Side-chain changes in a minibinder against a helicase-associated domain

The target is the helicase-associated domain-containing protein from Arthrobacter.

Target sequence: MNTANQPLDPVNGTSEDSEHEPEDDVLSRIEPPTVEWLKRLAELKAFLVVHDRFPSRNGPERGEQSVNAWLSQQRHAFMEHRLTWNQAAAMGVLGDWITTDLEFTNDTHWRQRLDELVEFHKEHSRLPNRRHCKSHEEDVLGVWLQTQVSQRNRGLMPQWRLDAMNEVFPGWSEPRLV

Starting binder sequence: MSRRSRREIRLERRLRGIVLAFRYMAESARDNGPPPAARALVERALRRIVEENPELIPVLRRILREELGL

This is the structural model for those sequences.
């Protein structure tokens, strides 16, 4: 396969005079939100006040699915850097509108398991062993650890999880565990 | 195992939303960065939460590490 991963070379002065950038800056980054956008934001804020949660696709509340459809469009725009900075700020101060409830729950549970593994290691001076576990707790942690090794070996572990594991247990990532 | 309260979960998610807004502005910035109004909104939201909930500073530090590599 080609190694077109060259880097920084093409930017060396092919760009035209940057002095017209003030107009491009204004048009691209500070365009005010439309009245329609602000109305949808207000609907989202109202939902948050009443229900203390972000709307979901299959949510049961009146209007929830419509507000969620709009929210999904904003997430798409966010990922493509099409929101203005004012829009991104207005959304961000409402809470984590990007991370799904499921993803948040999974991440929270993952961190809890890591904390439990750290406590197990502190108490026993070893990692949990699924094959010869002495307790339900050790069995659960052993299965969980084996899953983490498998996810890492398959390239499926998010970087922040890999960093967290490496911080508490450098060597856990040896490829032998799977 | 201590379970986190609904309030603590809600505040953690608010902190992460704020950090994600900072990341978005940093990744989109070219020369001068975001408009002062957008930056001020995010900074004010962050300051208010941290001043009212100083026990969440370790949580904020974790979020900064996870989202910004700090």
């Amino acid at each position: 396969m080609n190694t077109a991963n060259q880097p920084l070379d093409p930017v060396n002065g092919t760009s035209e005079d940057s002095e017209h950038e003030p107009e491009d800056d204004v048009l691209s980054r500070i365009e005010p939100p439309t009245v329609e956008w602000l109305k949808r934001l207000a609907e989202l804020k109202a939902f948050l006040v009443v229900h203390d949660r972000f709307p979901s696709r299959n949510g049961p509340e009146r209007g929830e699915q419509s507000v969620n459809a709009w929210l999904s469009q904003q997430r798409h725009a966010f990922m493509e850097h099409r929101l203005t900075w004012n829009q991104a700020a207005a959304m961000g101060v409402l809470g984590d509108w990007i991370t799904t409830d499921l993803e948040f729950t999974n991440d929270t549970h993952w961190r809890q398991r890591l904390d439990e593994l750290v406590e197990f290691h502190k108490e026993h001076s070893r990692l949990p062993n699924r094959r010869h576990c002495k307790s339900h707790e050790e069995d659960v942690l052993g299965v969980w650890l084996q899953t983490q090794v498998s996810q890492r070996n398959r390239g499926l572990m998010p970087q922040w999880r890999l960093d967290a594991m490496n911080e508490v247990f450098p060597g856990w990532s040896e490829p032998r565990l799977v | 195992m201590s379970r986190r309260s609904r309030r603590e979960i809600r505040l953690e998610r608010r902190l992460r939303g704020i950090v994600l807004a900072f990341r978005y502005m940093a990744e989109s910035a070219r020369d001068n960065g975001p408009p002062p109004a957008a930056r001020a909104l995010v900074e004010r939201a962050l300051r208010r939460i941290v001043e009212e909930n100083p026990e969440l500073i370790p949580v904020l530090r974790r979020i900064l590490r996870e989202e910004l590599g700090l």

All structures and binding effects here are computed predictions, not experimental findings.

Is the predicted effect of the binder substitution A38Y on affinity enhancing, neutral or detrimental? Strongly detrimental. In helix 2, A38 rests against target W85 and N86, and with tyrosine there the binder cannot be placed reliably. The ring may be too bulky for this spot. The starting design remains the running best.

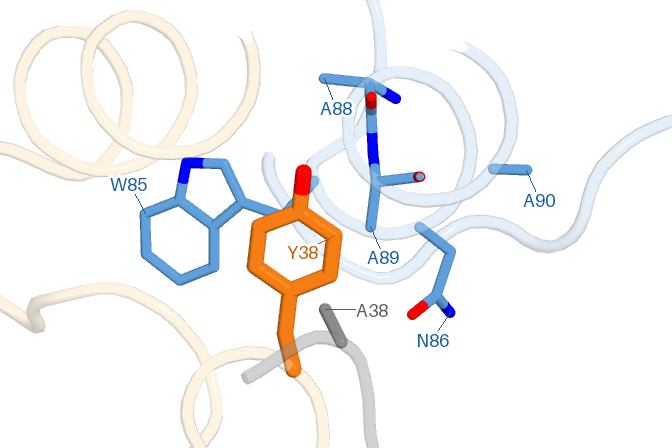
A38Y laid onto the earlier pose, with the old side chain gray, the new one orange and target W85, N86, A88, A89 and A90 blue. Each close-up shows one of several predicted models, with close polar atoms joined by dashes; a bond that most other predictions lack is treated as absent in the text.

Compared with the running best, does the candidate with R13E, L41M and R62Q show improved binding? No, predicted binding declines sharply. In helix 1, R13 forms a salt bridge with target D101 and hydrogen bonds to the backbone of D96 and T99. L41 in helix 2 touches target A89 and V93, and R62 in helix 3 lies against target R111. No dependable pose emerges. Glutamate probably suits the acidic patch poorly, but no single substitution can be blamed.

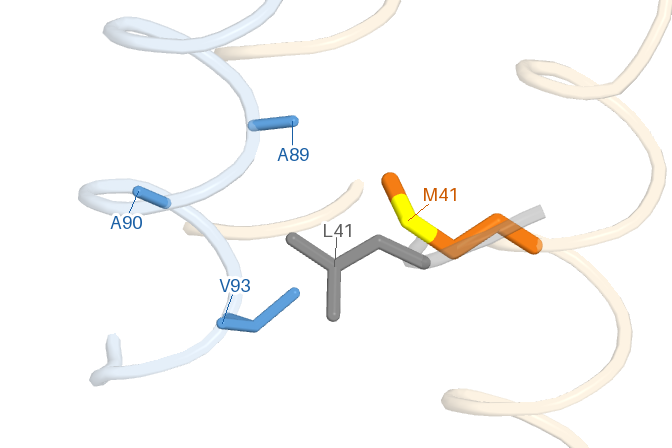
L41M laid onto the earlier pose, with target A89, A90 and V93.

Does V42L leave predicted binding increased, decreased or unchanged? Increased. Both side chains at this helix 2 position touch target A89, so the longer leucine may simply fill the nonpolar space more snugly. V42L joins the running best.

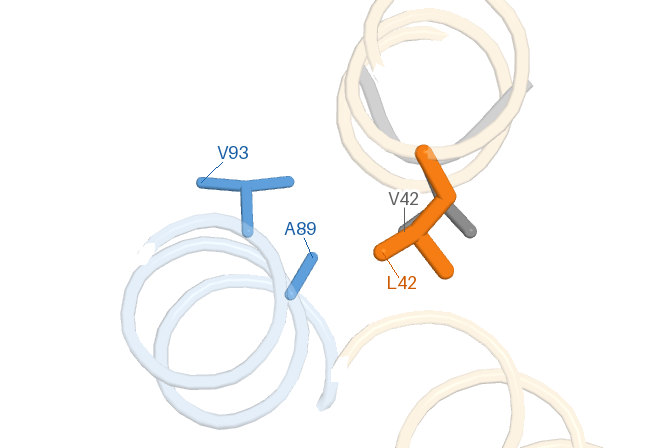
V42L beside target A89 and V93.

Are R4P, A29L and E66K together predicted to strengthen or weaken binding? Neither; it stays about the same. Binder loop positions 4 and 29 have little or no target contact in either form. In helix 3, position 66 trades a salt bridge with target R111 for one with D107 and stays against target W160, suggesting that either charge can find a partner. These substitutions are not kept.

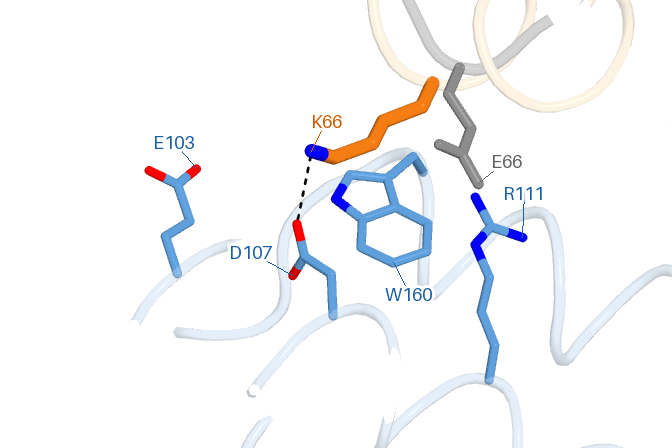
E66K with target E103, D107, R111 and W160.

Would R10G, R16N and R30E leave this design better or worse at binding the target? Worse, by prediction. In helix 1, G10 gives up a salt bridge with target D52, while N16 still touches target D96. Loop position 30 escapes the like charge of target R29 but loses contact with W85, and the pose shifts. The lost contacts and glycine's flexibility within a helix could all contribute.

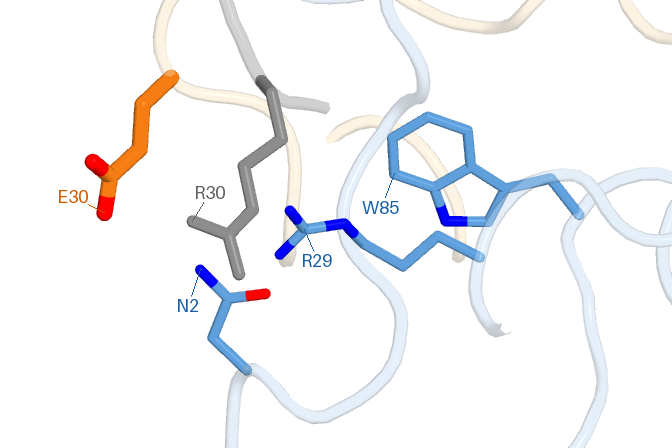
R30E with target N2, R29 and W85.

What is the verdict on M1Y, L20R and R30D? Favorable: stronger predicted binding. The binder's first residue moves from target Q112 to E116 and E119. In helix 1, R20 keeps leucine's contact with target I98 and adds a salt bridge to D96 and a hydrogen bond to T99, as suits a long side chain with a charged tip. Binder D30 stays against target W85 and no longer sets a positive charge near R29. All three enter the running best, though this candidate cannot apportion the credit.

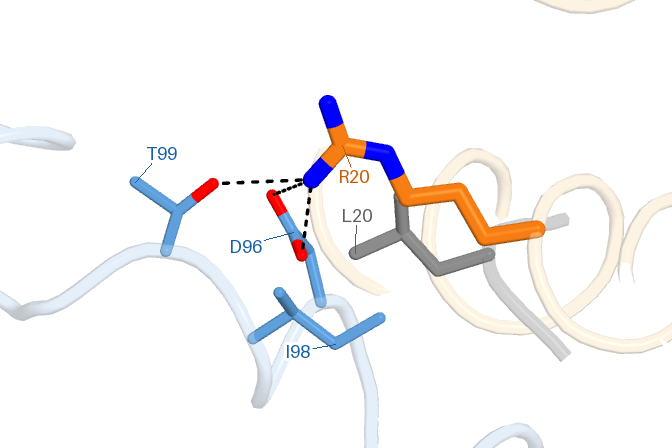
L20R with target D96, I98 and T99.

Is S28T expected to be enhancing, neutral or detrimental for affinity? Neutral. At the end of helix 1, S28 hydrogen bonds to target R29 and touches W85. Threonine instead hydrogen bonds to target W85 and touches H81, apparently an even exchange. Serine stays.

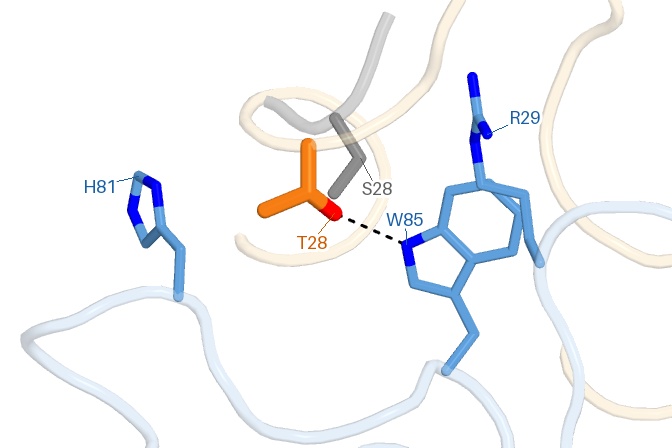
S28T with target R29, H81 and W85.

Does the reversal R20L improve on the running best? No, predicted binding declines. Leucine retains contact with target I98 but cannot make the polar bonds to D96 and T99. Binder Y1 also leaves target E116 and E119, and binder I9 leaves target T108. This lone substitution indicates that arginine itself helps, probably by pairing with the aspartate.

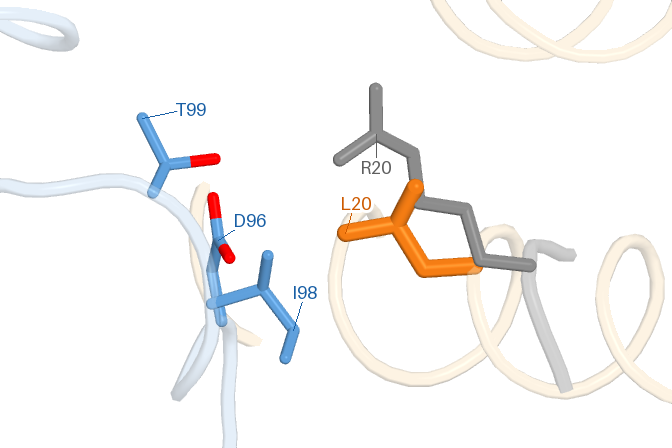
R20L with target D96, I98 and T99.

With Y1M, I9A and P35D, is computed binding increased, decreased or unchanged? Greatly decreased. M1 loses target E116 and E119, while A9 in helix 1 still reaches target F104 but no longer T108. Loop residue D35 keeps target W85 and adds a hydrogen bond to N86. Binder R20 also stops nestling against target D96 and I98, so the combined losses seem to outweigh the new bond.

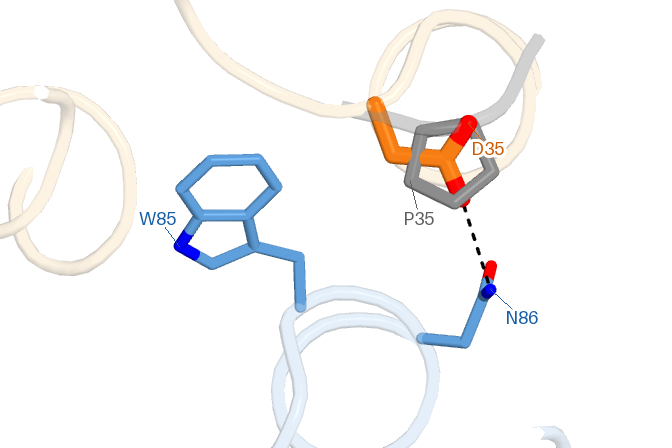
P35D beside target W85 and N86.

Is the candidate with P34V, P35D and A38P predicted to strengthen or weaken binding? To weaken it. In the binder's loop, V34 stays on target W85, but D35 moves from there to target I30. P38 keeps target W85 and adds N86, while distant binder Y1 loses its glutamate contacts. Rearranging the prolines may reshape the turn into helix 2, though the effects cannot be separated.

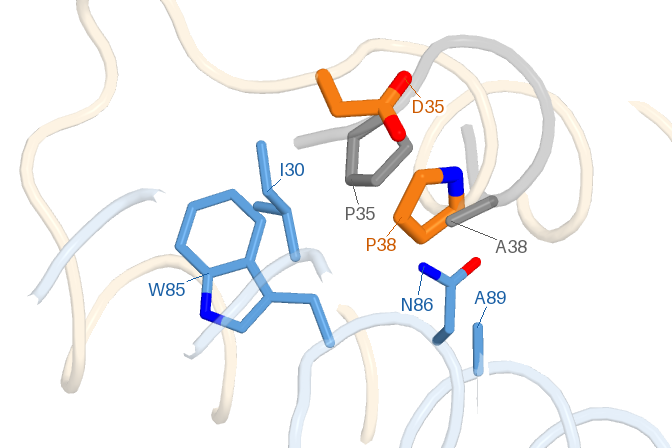
A38P and P35D with target I30, W85, N86 and A89.

Hypothetically, would the R14L candidate be worse at binding the target, or better? Neither, in the prediction. Both side chains at this helix 1 position only graze the target from G92 to G95, which probably leaves little to gain or lose. Arginine stays.

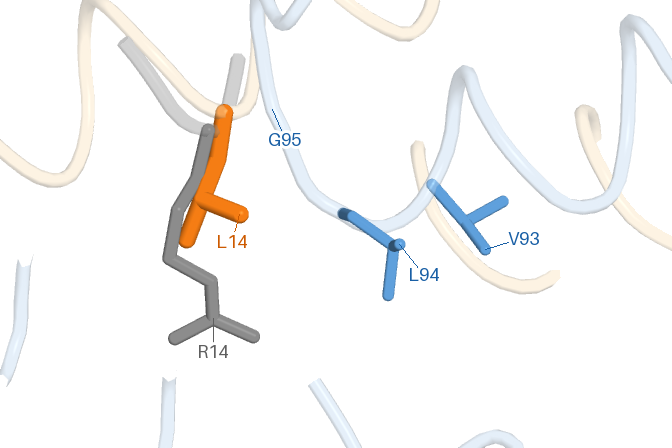
R14L near target V93, L94 and G95.

What is the verdict on E12W, S28L and D30I? Unfavorable: weaker modelled binding. In helix 1, E12 only brushes target R111, whereas W12 leans on both F104 and R111. L28 keeps target W85 and gains H81 but drops the hydrogen bond to R29. Binder I30 loses target W85, and binder Y1 loses its glutamate contacts. The added nonpolar surface apparently fails to compensate.

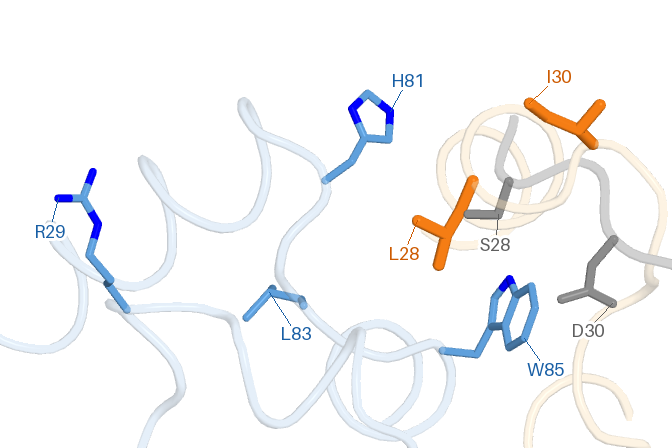
S28L and D30I with target R29, H81, L83 and W85.

Is the computed effect of S28W on affinity enhancing, neutral or detrimental? Detrimental. Tryptophan touches target H81 but loses both R29 and W85. Since threonine gives up the same hydrogen bond without a penalty, the likelier causes are bulk and the lost contact with target W85.

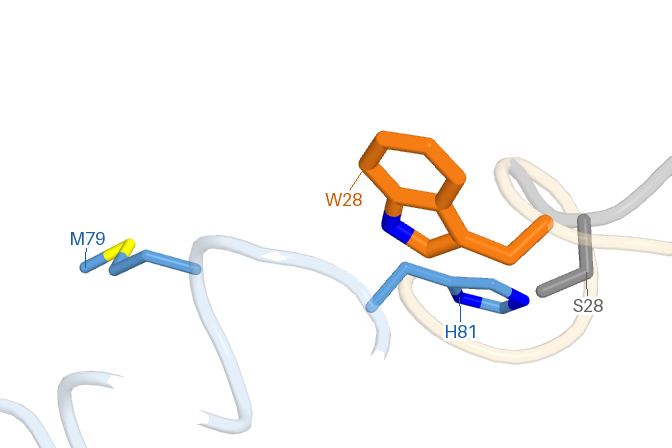
S28W with target M79 and H81, the old binder laid onto the new pose.

Against the running best, do M25A, S28T and A38P improve binding? No, it is predicted to decline. Shortening M25 in helix 1 preserves contact with target W85 but loses A89. T28 now touches only target H81, P38 adds target N86, and binder Y1 and I9 lose contacts. S28T alone is neutral, which points toward the other substitutions or the combination.

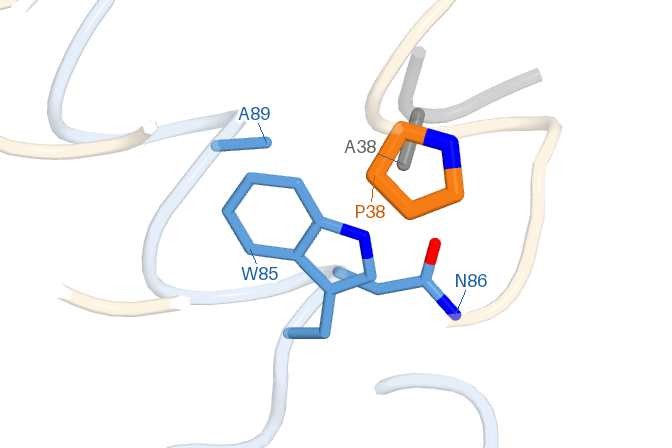
A38P with target W85, N86 and A89.

Is predicted binding increased, decreased or unchanged by P34L? Decreased. The loop proline sits against target W85, while leucine finds no lasting partner. Binder M25 also leaves target A89, and binder Y1 leaves the glutamates. Proline's rigid ring may help hold the loop in place.

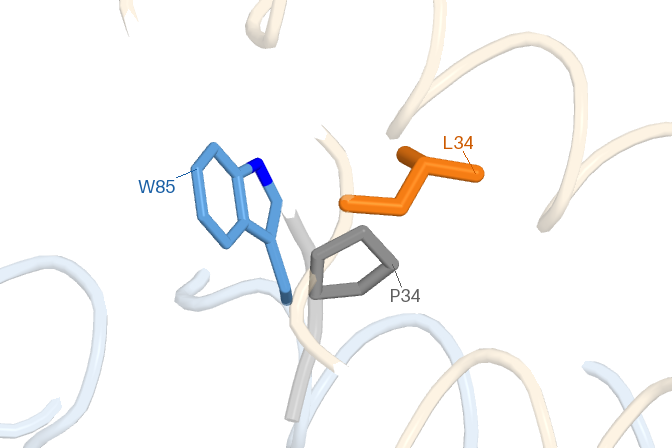
P34L with target W85.

Are Y1M, S28D and P34A expected to strengthen or weaken binding? To weaken it greatly. M1 loses target E116 and E119, and binder M25 loses target A89. Yet D28 forms a salt bridge with target R29 and a hydrogen bond to W85, which binder A34 also still touches. The contacts do not fully explain so large a drop.

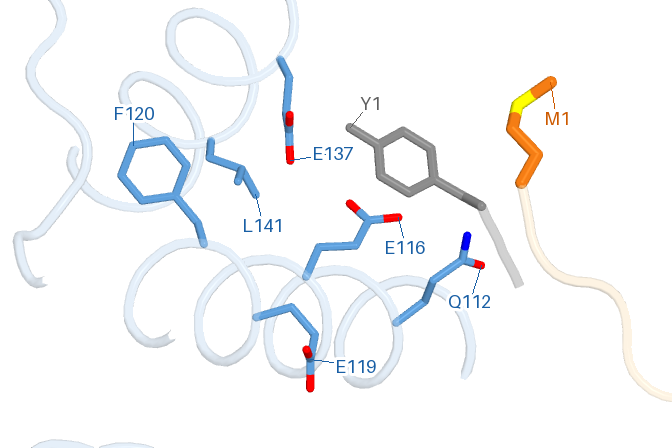
Y1M with target Q112, E116, E119 and their neighbors.

With L42F, would this design be better or worse at binding the target? Much worse, by prediction. Phenylalanine touches target A89 as leucine does, but binder R13 and R20 lose their close fit against target D96, and binder I9 leaves target T108. The ring may wedge the surfaces apart. With valine also predicted to be weaker, this position seems to prefer an intermediate size.

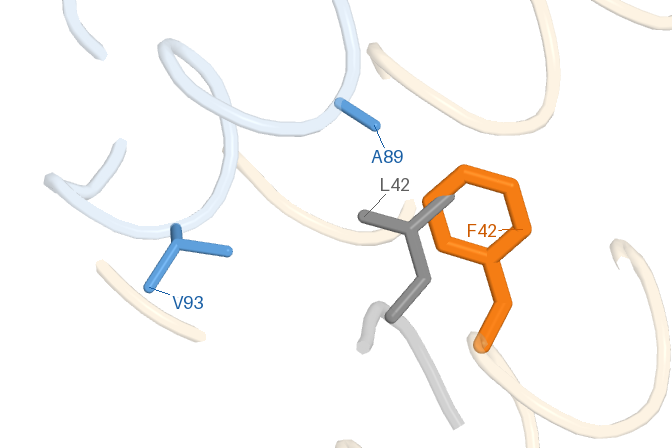
L42F beside target A89 and V93.

What is the verdict on A38Y in the present running best? Unfavorable: weaker predicted binding. Alanine touches only target W85, while tyrosine adds target N86 and I30, with a hydrogen bond to the latter's backbone. However, binder L41 comes away from target A89 and V93, so the ring appears to gain its contacts at a neighbor's expense.

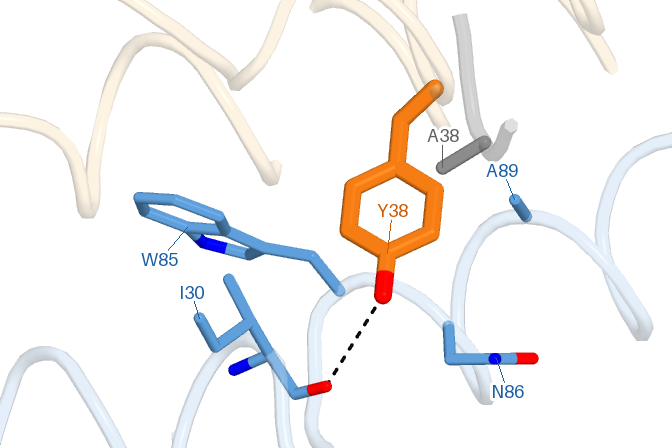
A38Y with target I30, W85, N86 and A89.

The best design overall carries M1Y, L20R, R30D and V42L. It has a confidently modelled interface and is predicted to bind better than the start.

Final binder sequence: YSRRSRREIRLERRLRGIVRAFRYMAESADDNGPPPAARALLERALRRIVEENPELIPVLRRILREELGL

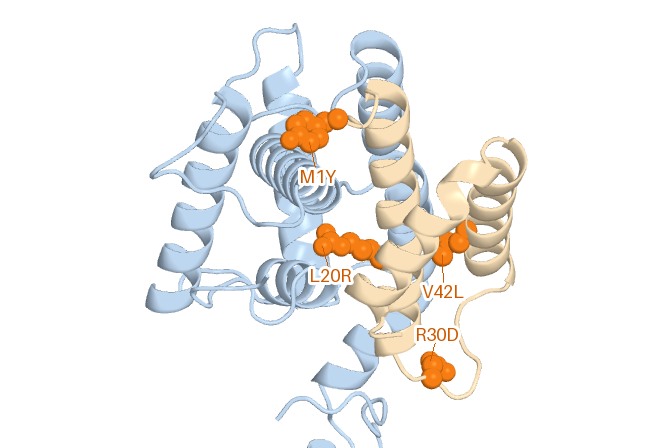
The final complex, with the target pale blue, the binder pale orange and side chains that differ from the start as orange spheres.

The predictions favor positive, hydrogen-bonding side chains along helix 1, facing the target's aspartates. Binder R6 and R10 pair with target D52, binder R13 with target D101, and binder R20 with target D96, though only R20 is tested alone. Binder Y1 beside target E116 and E119, and binder I9 against target F104 and T108, look worth keeping, but their substitutions always come in groups.

Around target W85, A89 and V93, the predictions favor a close, mostly nonpolar fit. The binder supplies it with aromatic Y24 (never varied), M25, a small polar residue at 28, the loop prolines at 34 and 35, alanine at 38, and leucines at 41 and 42. The results argue against large aromatic rings at binder positions 28, 38 and 42, against leucine at 20 or 34, and against new contacts that displace existing ones.